# Editing a minibinder against a DUF559 domain-containing protein

The starting design was a helical minibinder of 92 residues with no reliably predicted position on its target, a DUF559 domain-containing protein from Microbacteriaceae.

Target sequence: MLLDGRAESRPESQVRVALVLAGITGLEANVEIRDEAGAFLGRVDLCIARARVVIEYHGDYHRSEPGQWRRDVARARRLRAAGWIVIDLTGDDLADLASVVAQVRSALHH

Starting binder: RIRELRRLFERDPERFRRRLRRALREEIEEQEEEEFGEDSDEIIYYYRDDLFRALANMSFRELERLIESAREHNPEASRVIENALERLLRQQ

Computed backbone of the complex, before any changes:
Amino acid sequence: MLLDGRAESRPESQVRVALVLAGITGLEANVEIRDEAGAFLGRVDLCIARARVVIEYHGDYHRSEPGQWRRDVARARRLRAAGWIVIDLTGDDLADLASVVAQVRSALHH
Amino acid sequence: RIRELRRLFERDPERFRRRLRRALREEIEEQEEEEFGEDSDEIIYYYRDDLFRALANMSFRELERLIESAREHNPEASRVIENALERLLRQQ
Repeated sequence: MLLDGRAESRPESQVRVALVLAGITGLEANVEIRDEAGAFLGRVDLCIARARVVIEYHGDYHRSEPGQWRRDVARARRLRAAGWIVIDLTGDDLADLASVVAQVRSALHH
Repeated sequence: RIRELRRLFERDPERFRRRLRRALREEIEEQEEEEFGEDSDEIIYYYRDDLFRALANMSFRELERLIESAREHNPEASRVIENALERLLRQQ
């Protein structure tokens, strides 16, 4: 099942296409993650729920609000505490999409 | 042939990308007319805009790596991409 196709930026789109071409299934975009009690943990760019994997792209923090990186760190911490594997990507990772695919595939086998 | 495709890309990368995008669109449209199986259609048809946007920024090395990965892990997507590349070669 596909979500509504809310790939809002080129970086997220590049990651999504690379994963799809690599045969990775179950990708969902722009998903709210909740813990076992139903508490909101965060909204994430991409996830593979069956494996509890989250994939986040972090853009240029120089142009972000001052507290953005703190919020991103706190969200990743909450997700990891709830048992999610969080893969954090930056612009350097987009220069080697094969490495991104390998990171996701490695996470899927845990 | 990969060497010919690399040569075309290096000559004019922007033109190569436009021609590849057009060839992919044509190939995807032909596949829709043939009533593809539900499993194989889902990946290409639902993500085609993402594919077009990604191609606008890929180097030829990245394209090579993705095609090689697709041959192994997503042969239906690989077939569509390889057919589009053949269309591109025929049009030169």

All structures, and the effects of every edit, were inferred by computation rather than measured. Each round edited the best design so far, called the current lead. Residues belong to the binder unless labelled as the target's.

## Round 1: D39E, Y47M, R65S

For the D39E, Y47M and R65S variant, predicted affinity stayed level with the start, which remained the current lead. The edits lay in a loop, helix 3 and helix 4, respectively. Neither design docked convincingly, so there were no contacts to compare.

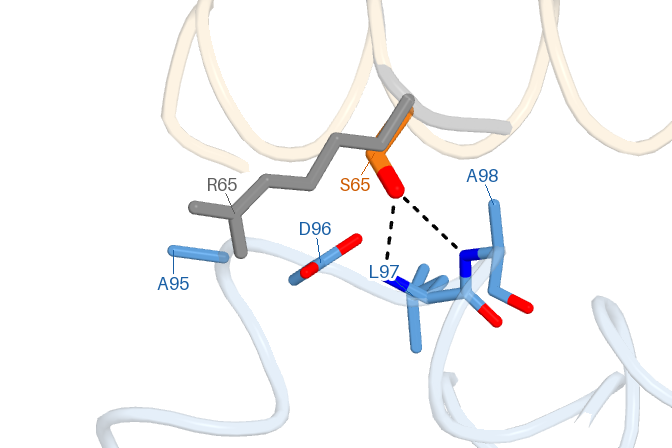
R65S with target Ala95, Asp96, Leu97 and Ala98, showing the old side chain in gray, the new in orange and target residues in blue. Throughout, dashed lines are the polar contacts of just the one model drawn; the text goes by what most predictions agree on, which may be fewer bonds.

## Round 2: L51Y, L66E, N74D

Together, L51Y, L66E and N74D disfavored predicted binding and were discarded. They replaced leucines in helices 3 and 4 with more polar residues and made a loop position acidic. The binder's placement remained uncertain, leaving the decline unexplained.

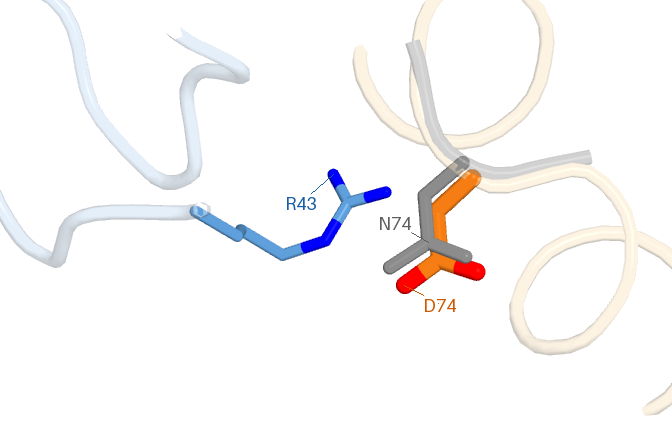
N74D with target Arg43.

## Round 3: E42D, Y46Q, R65H

The E42D, Y46Q and R65H variant brought no predicted gain or loss and was not kept. Shortening an acid and removing a ring in helix 3, while replacing an arginine in helix 4, still gave no settled binding mode.

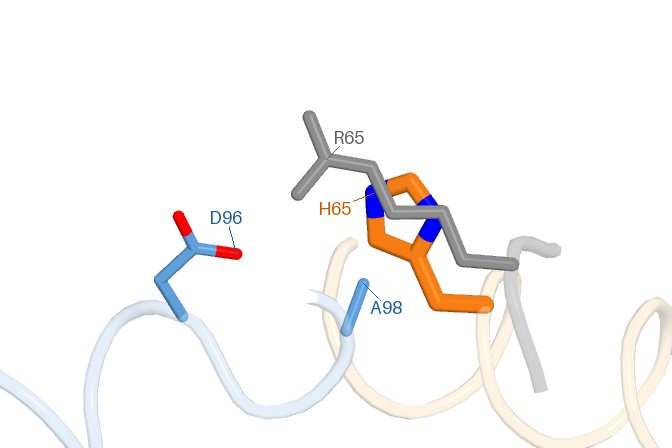
R65H with target Asp96 and Ala98.

## Round 4: Y46A, Y47Q, D50S

With Y46A, Y47Q and D50S, computed binding went down, so the start remained the current lead. Helix 3 lost two aromatic rings and a charge, but no dependable contacts were available to show why this mattered.

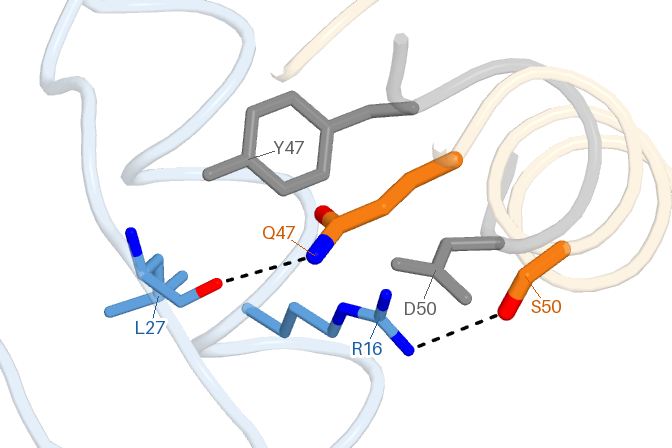
D50S and Y47Q with target Arg16 and Leu27.

## Round 5: Y47M, R65S, H73S

When Y47M, R65S and H73S were introduced, predicted binding improved greatly, and the variant became the current lead. The binder now had a defined site. On helix 3, flexible, nonpolar Met47 lay against target Val17, Val20 and Leu21. On helix 4, Ser65 hydrogen-bonded to the backbone of target Leu94, Asp96 and Leu97, while Ser73 met target Ala22.

The small serines plausibly let helix 4 approach closely. Y47M and R65S had brought no gain alongside D39E in round 1, so either adding H73S or retaining Asp39 mattered, or both did.

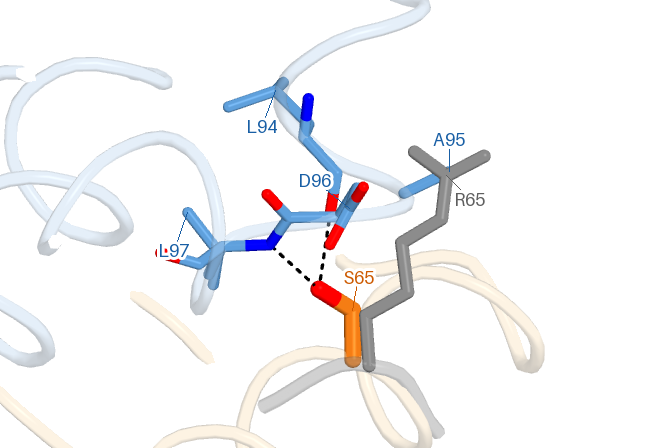
R65S with target Leu94, Ala95, Asp96 and Leu97.

## Round 6: R53F, E62A, A77Y

R53F, E62A and A77Y were estimated to diminish binding sharply and were rejected. Previously, Arg53 had grazed target Ser13, Glu62 on helix 4 had hydrogen-bonded to target Gln14, and Ala77 on helix 5 had rested against target Leu21. Afterwards, the binder could not be placed reliably. Removing the hydrogen bond or crowding the interface with rings could have been responsible.

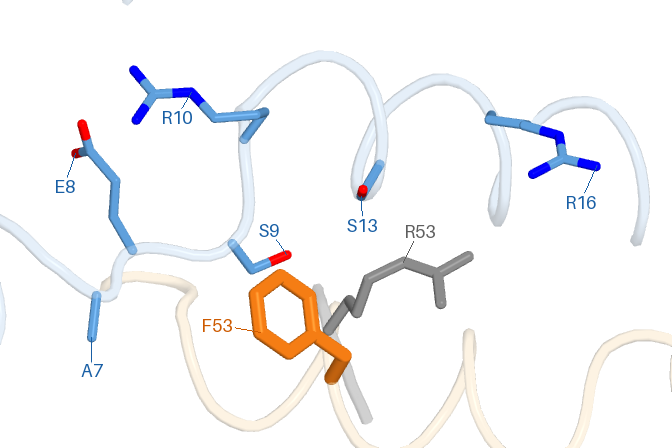
R53F with target Glu8, Arg10, Ser13 and Arg16.

## Round 7: N57S, E68A, S69V

The N57S, E68A and S69V variant was a keeper, predicted to bind better, and became the current lead. Ser69 on helix 4 had contacted target Leu97 and Ala98. Val69 also reached target Ala18 and Val101, a nonpolar patch that probably suited methyl groups better than a hydroxyl.

Loop residue 57 traded contact with target Glu8 for a hydrogen bond to target Arg10, while position 68 had no persistent partner before or after. Leu66 gained target Leu21, and Ser65 lost its bond to target Leu94. No single edit could be credited.

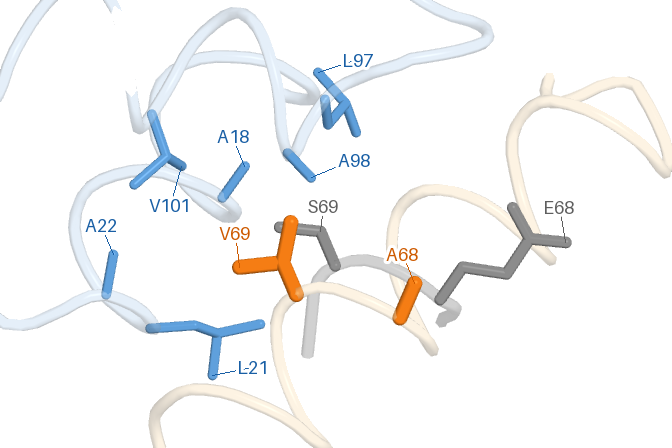
S69V and E68A with target Ala18, Leu97, Ala98 and Val101.

## Round 8: I43L, Y46H, L51K

For the I43L, Y46H and L51K variant, predicted affinity fell steeply, and the current lead stood. On helix 3, His46 gained a hydrogen bond to target Arg16. Lys51 made backbone hydrogen bonds with target Ser13 and Arg16, where leucine had only brushed target Val17.

However, position 43 loosened against target Val20, Met47 lost target Val17 and Val20, and Asp50 lost its salt bridge to target Arg16. The new polar contacts apparently could not repay those losses.

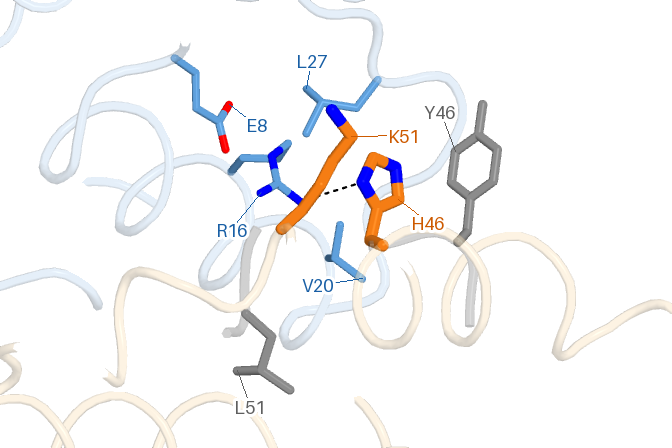
L51K and Y46H with target Glu8, Arg16, Val20 and Leu27.

## Round 9: I43V, D50S, E62P

I43V, D50S and E62P disfavored modelled binding and were set aside. The shorter Val43 no longer reached target Val20, and neutral Ser50 gave up the salt bridge to target Arg16. Pro62 still touched target Leu94 but lacked the hydrogen bond to target Gln14. These losses seemingly outweighed any relief from removing the charge of Asp50 near target Glu8.

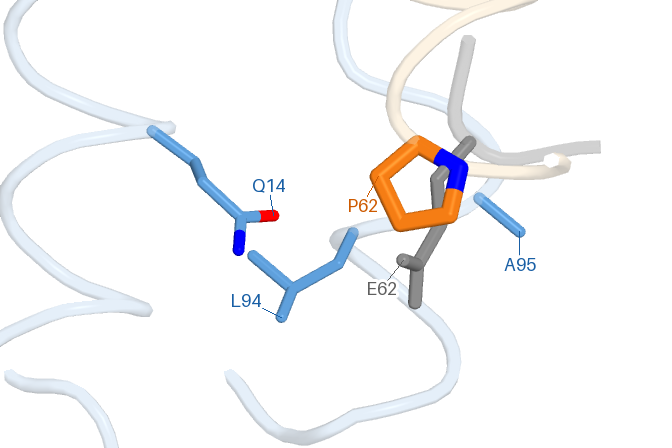
E62P with target Gln14, Leu94 and Ala95.

## Round 10: Y46E, M47D, E62Q

The Y46E, M47D and E62Q variant was dropped, with far worse predicted binding. Asp47 abandoned methionine's contacts with target Val17, Val20 and Leu21, probably because a carboxylate is costly to bury against hydrocarbon. Gln62 preserved the hydrogen bond to target Gln14, and position 46 still had no lasting partner. Elsewhere, Ser57 switched its hydrogen bond from target Arg10 to target Gln14.

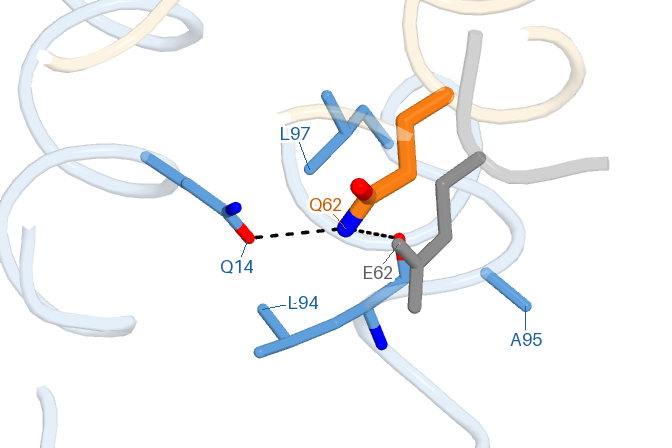
E62Q with target Gln14, Leu94, Ala95 and Leu97.

## Round 11: L51I, S57Q, V69Y

With L51I, S57Q and V69Y, expected binding went far down against the current lead, which was retained. Leu51 had skimmed target Val17, Ser57 had bonded to target Arg10, and Val69 had nestled among target Ala18, Leu97, Ala98 and Val101. The variant lacked a trustworthy placement. Tyrosine may have been too large for the valine's site, although it was not tested alone.

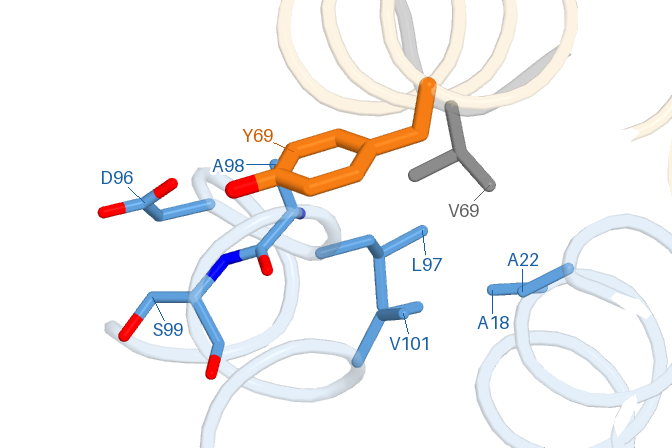
V69Y with target Ala18, Leu97, Ala98 and Val101.

## Round 12: D50E, L51I, I81F

Introducing D50E, L51I and I81F improved predicted binding, and all three entered the current lead. Glu50, one methylene longer than aspartate, kept the salt bridge to target Arg16 while adding a hydrogen bond to target Ser13 and contact with target Val17. Ile51 sat more firmly on that valine than leucine had. On helix 5, Phe81 just reached target Leu21, where isoleucine had made no regular contact.

A closer fit of helix 3 plausibly outweighed the losses, which included Met47's contact with target Leu21 and Ser57's bond to target Arg10.

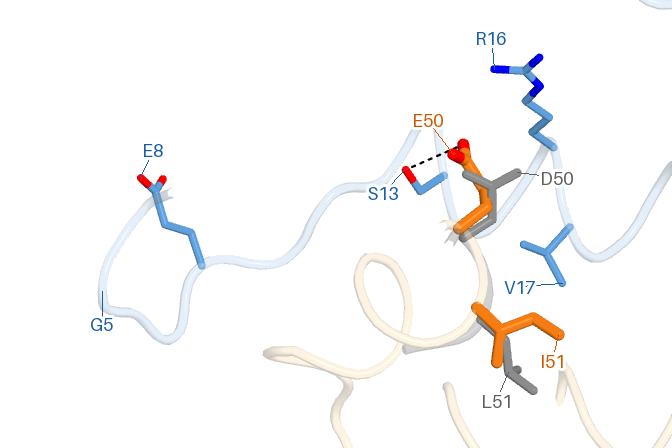
D50E and L51I with target Glu8, Ser13, Arg16 and Val17.

## Round 13: R53N, L66Y, V69Y

R53N, L66Y and V69Y were estimated to diminish binding greatly and were not adopted. Arg53 had been peripheral, but Leu66 had covered target Val17, Ala18, Leu21 and Leu97, next to Val69. The variant no longer docked convincingly. Consistent with round 11, tyrosines probably overfilled this close-fitting face of helix 4.

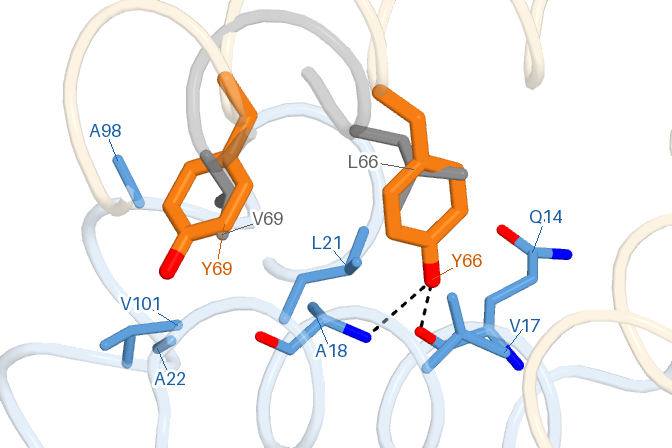
V69Y and L66Y with target Val17, Ala18, Leu21, Ala98 and Val101.

## Round 14: E62L, S73Y, N74L

For the E62L, S73Y and N74L variant, computed affinity fell far below that of the current lead, which stood. Leu62 touched target Gln14 but lost glutamate's hydrogen bond. Tyr73 extended beyond target Ala22 to target Val101 and Arg105, while loop residue 74 stayed on target Leu21. The binder shifted, and Glu50 and Ala54 lost packing against target Ser13. The bulkier residue 73 may have gained its contacts at the expense of helix 3.

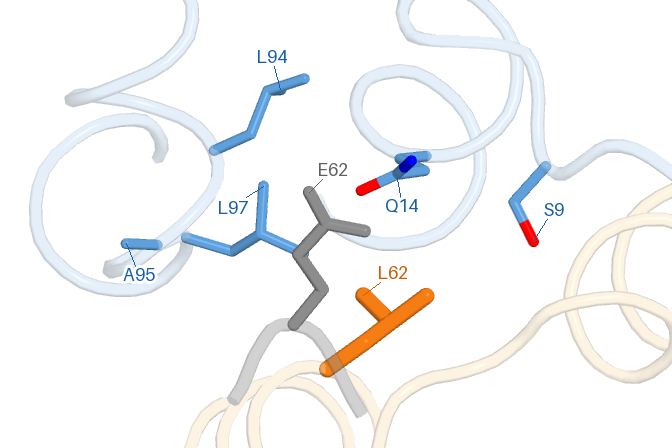
E62L with target Gln14, Leu94, Ala95 and Leu97.

## Round 15: R53G, N74L, F81L

R53G, N74L and F81L strongly disfavored predicted binding and were discarded. Positions 53 and 81 lost only glancing contacts, and Leu74 met target Leu21 as asparagine had, so the local changes explained little. Elsewhere, Glu50, Ala54 and Val69 lost packing against target Val17, Ser13 and Ala18, respectively. Glycine may have destabilized helix 3, though N74L, shared with round 14, could also have contributed.

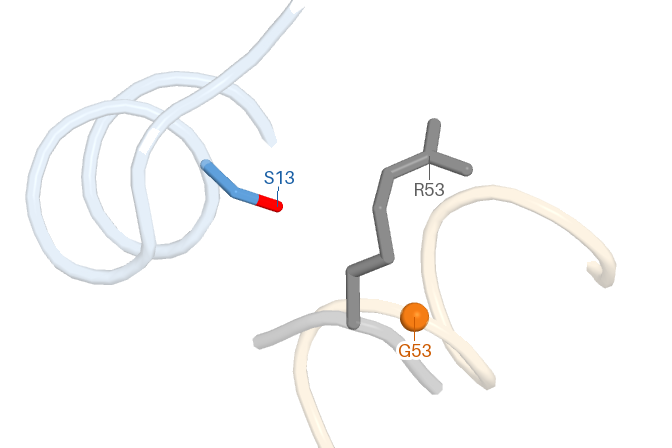
R53G with target Ser13.

## Round 16: A54V, R61E, A70G

The A54V, R61E and A70G variant was predicted to bind far worse and was dropped. On helix 3, Val54 kept alanine's contacts with target Ser13 and Gln14 and added target Val17. On helix 4, Glu61 lost target Ala95, and Gly70 lost a faint contact with target Leu21. The binder moved, separating Glu50 from target Val17 and Val69 from target Ala18. Added bulk, reversed charge and a more flexible helix were all possible causes.

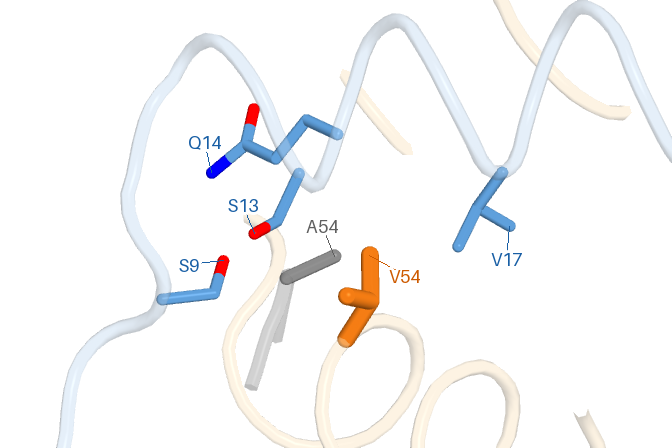
A54V with target Ser9, Ser13, Gln14 and Val17.

## The final design and what the target wants

The best design came from round 12 and was predicted to bind far better than the start, through a confidently modelled interface. It carried Y47M, D50E, L51I, N57S, R65S, E68A, S69V, H73S and I81F.

Final binder: RIRELRRLFERDPERFRRRLRRALREEIEEQEEEEFGEDSDEIIYYMRDEIFRALASMSFRELESLIAVARESNPEASRVFENALERLLRQQ

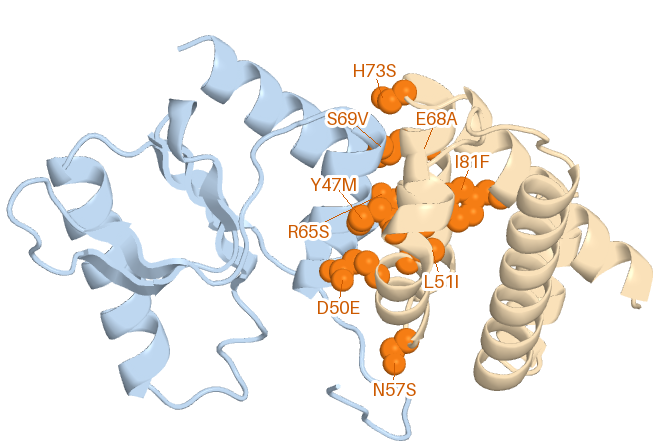
The final complex, with the target pale blue, the binder pale orange and side chains that differ from the start as orange spheres.

Because edits came in groups, preferences at single positions remained inferences. The predictions favored a nonpolar center of moderate-sized side chains: Met47 and Ile51 around target Val17, and Leu66 and Val69 bridging target Ala18 and Leu97. Around it they favored matched polar groups, with Glu50 engaging target Ser13 and Arg16, Glu62 bonding to target Gln14, and Ser65 meeting the backbone of target Asp96 and Leu97. Small residues suited positions 54 and 73, while Arg61 and Asn74 completed the rim.

The predictions disfavored combinations that put tyrosine at 66, 69, 73 or 77, charge at 47 or 51, or glycine within the contacting helices, as well as those that removed the salt bridge at 50 or the hydrogen bond at 62.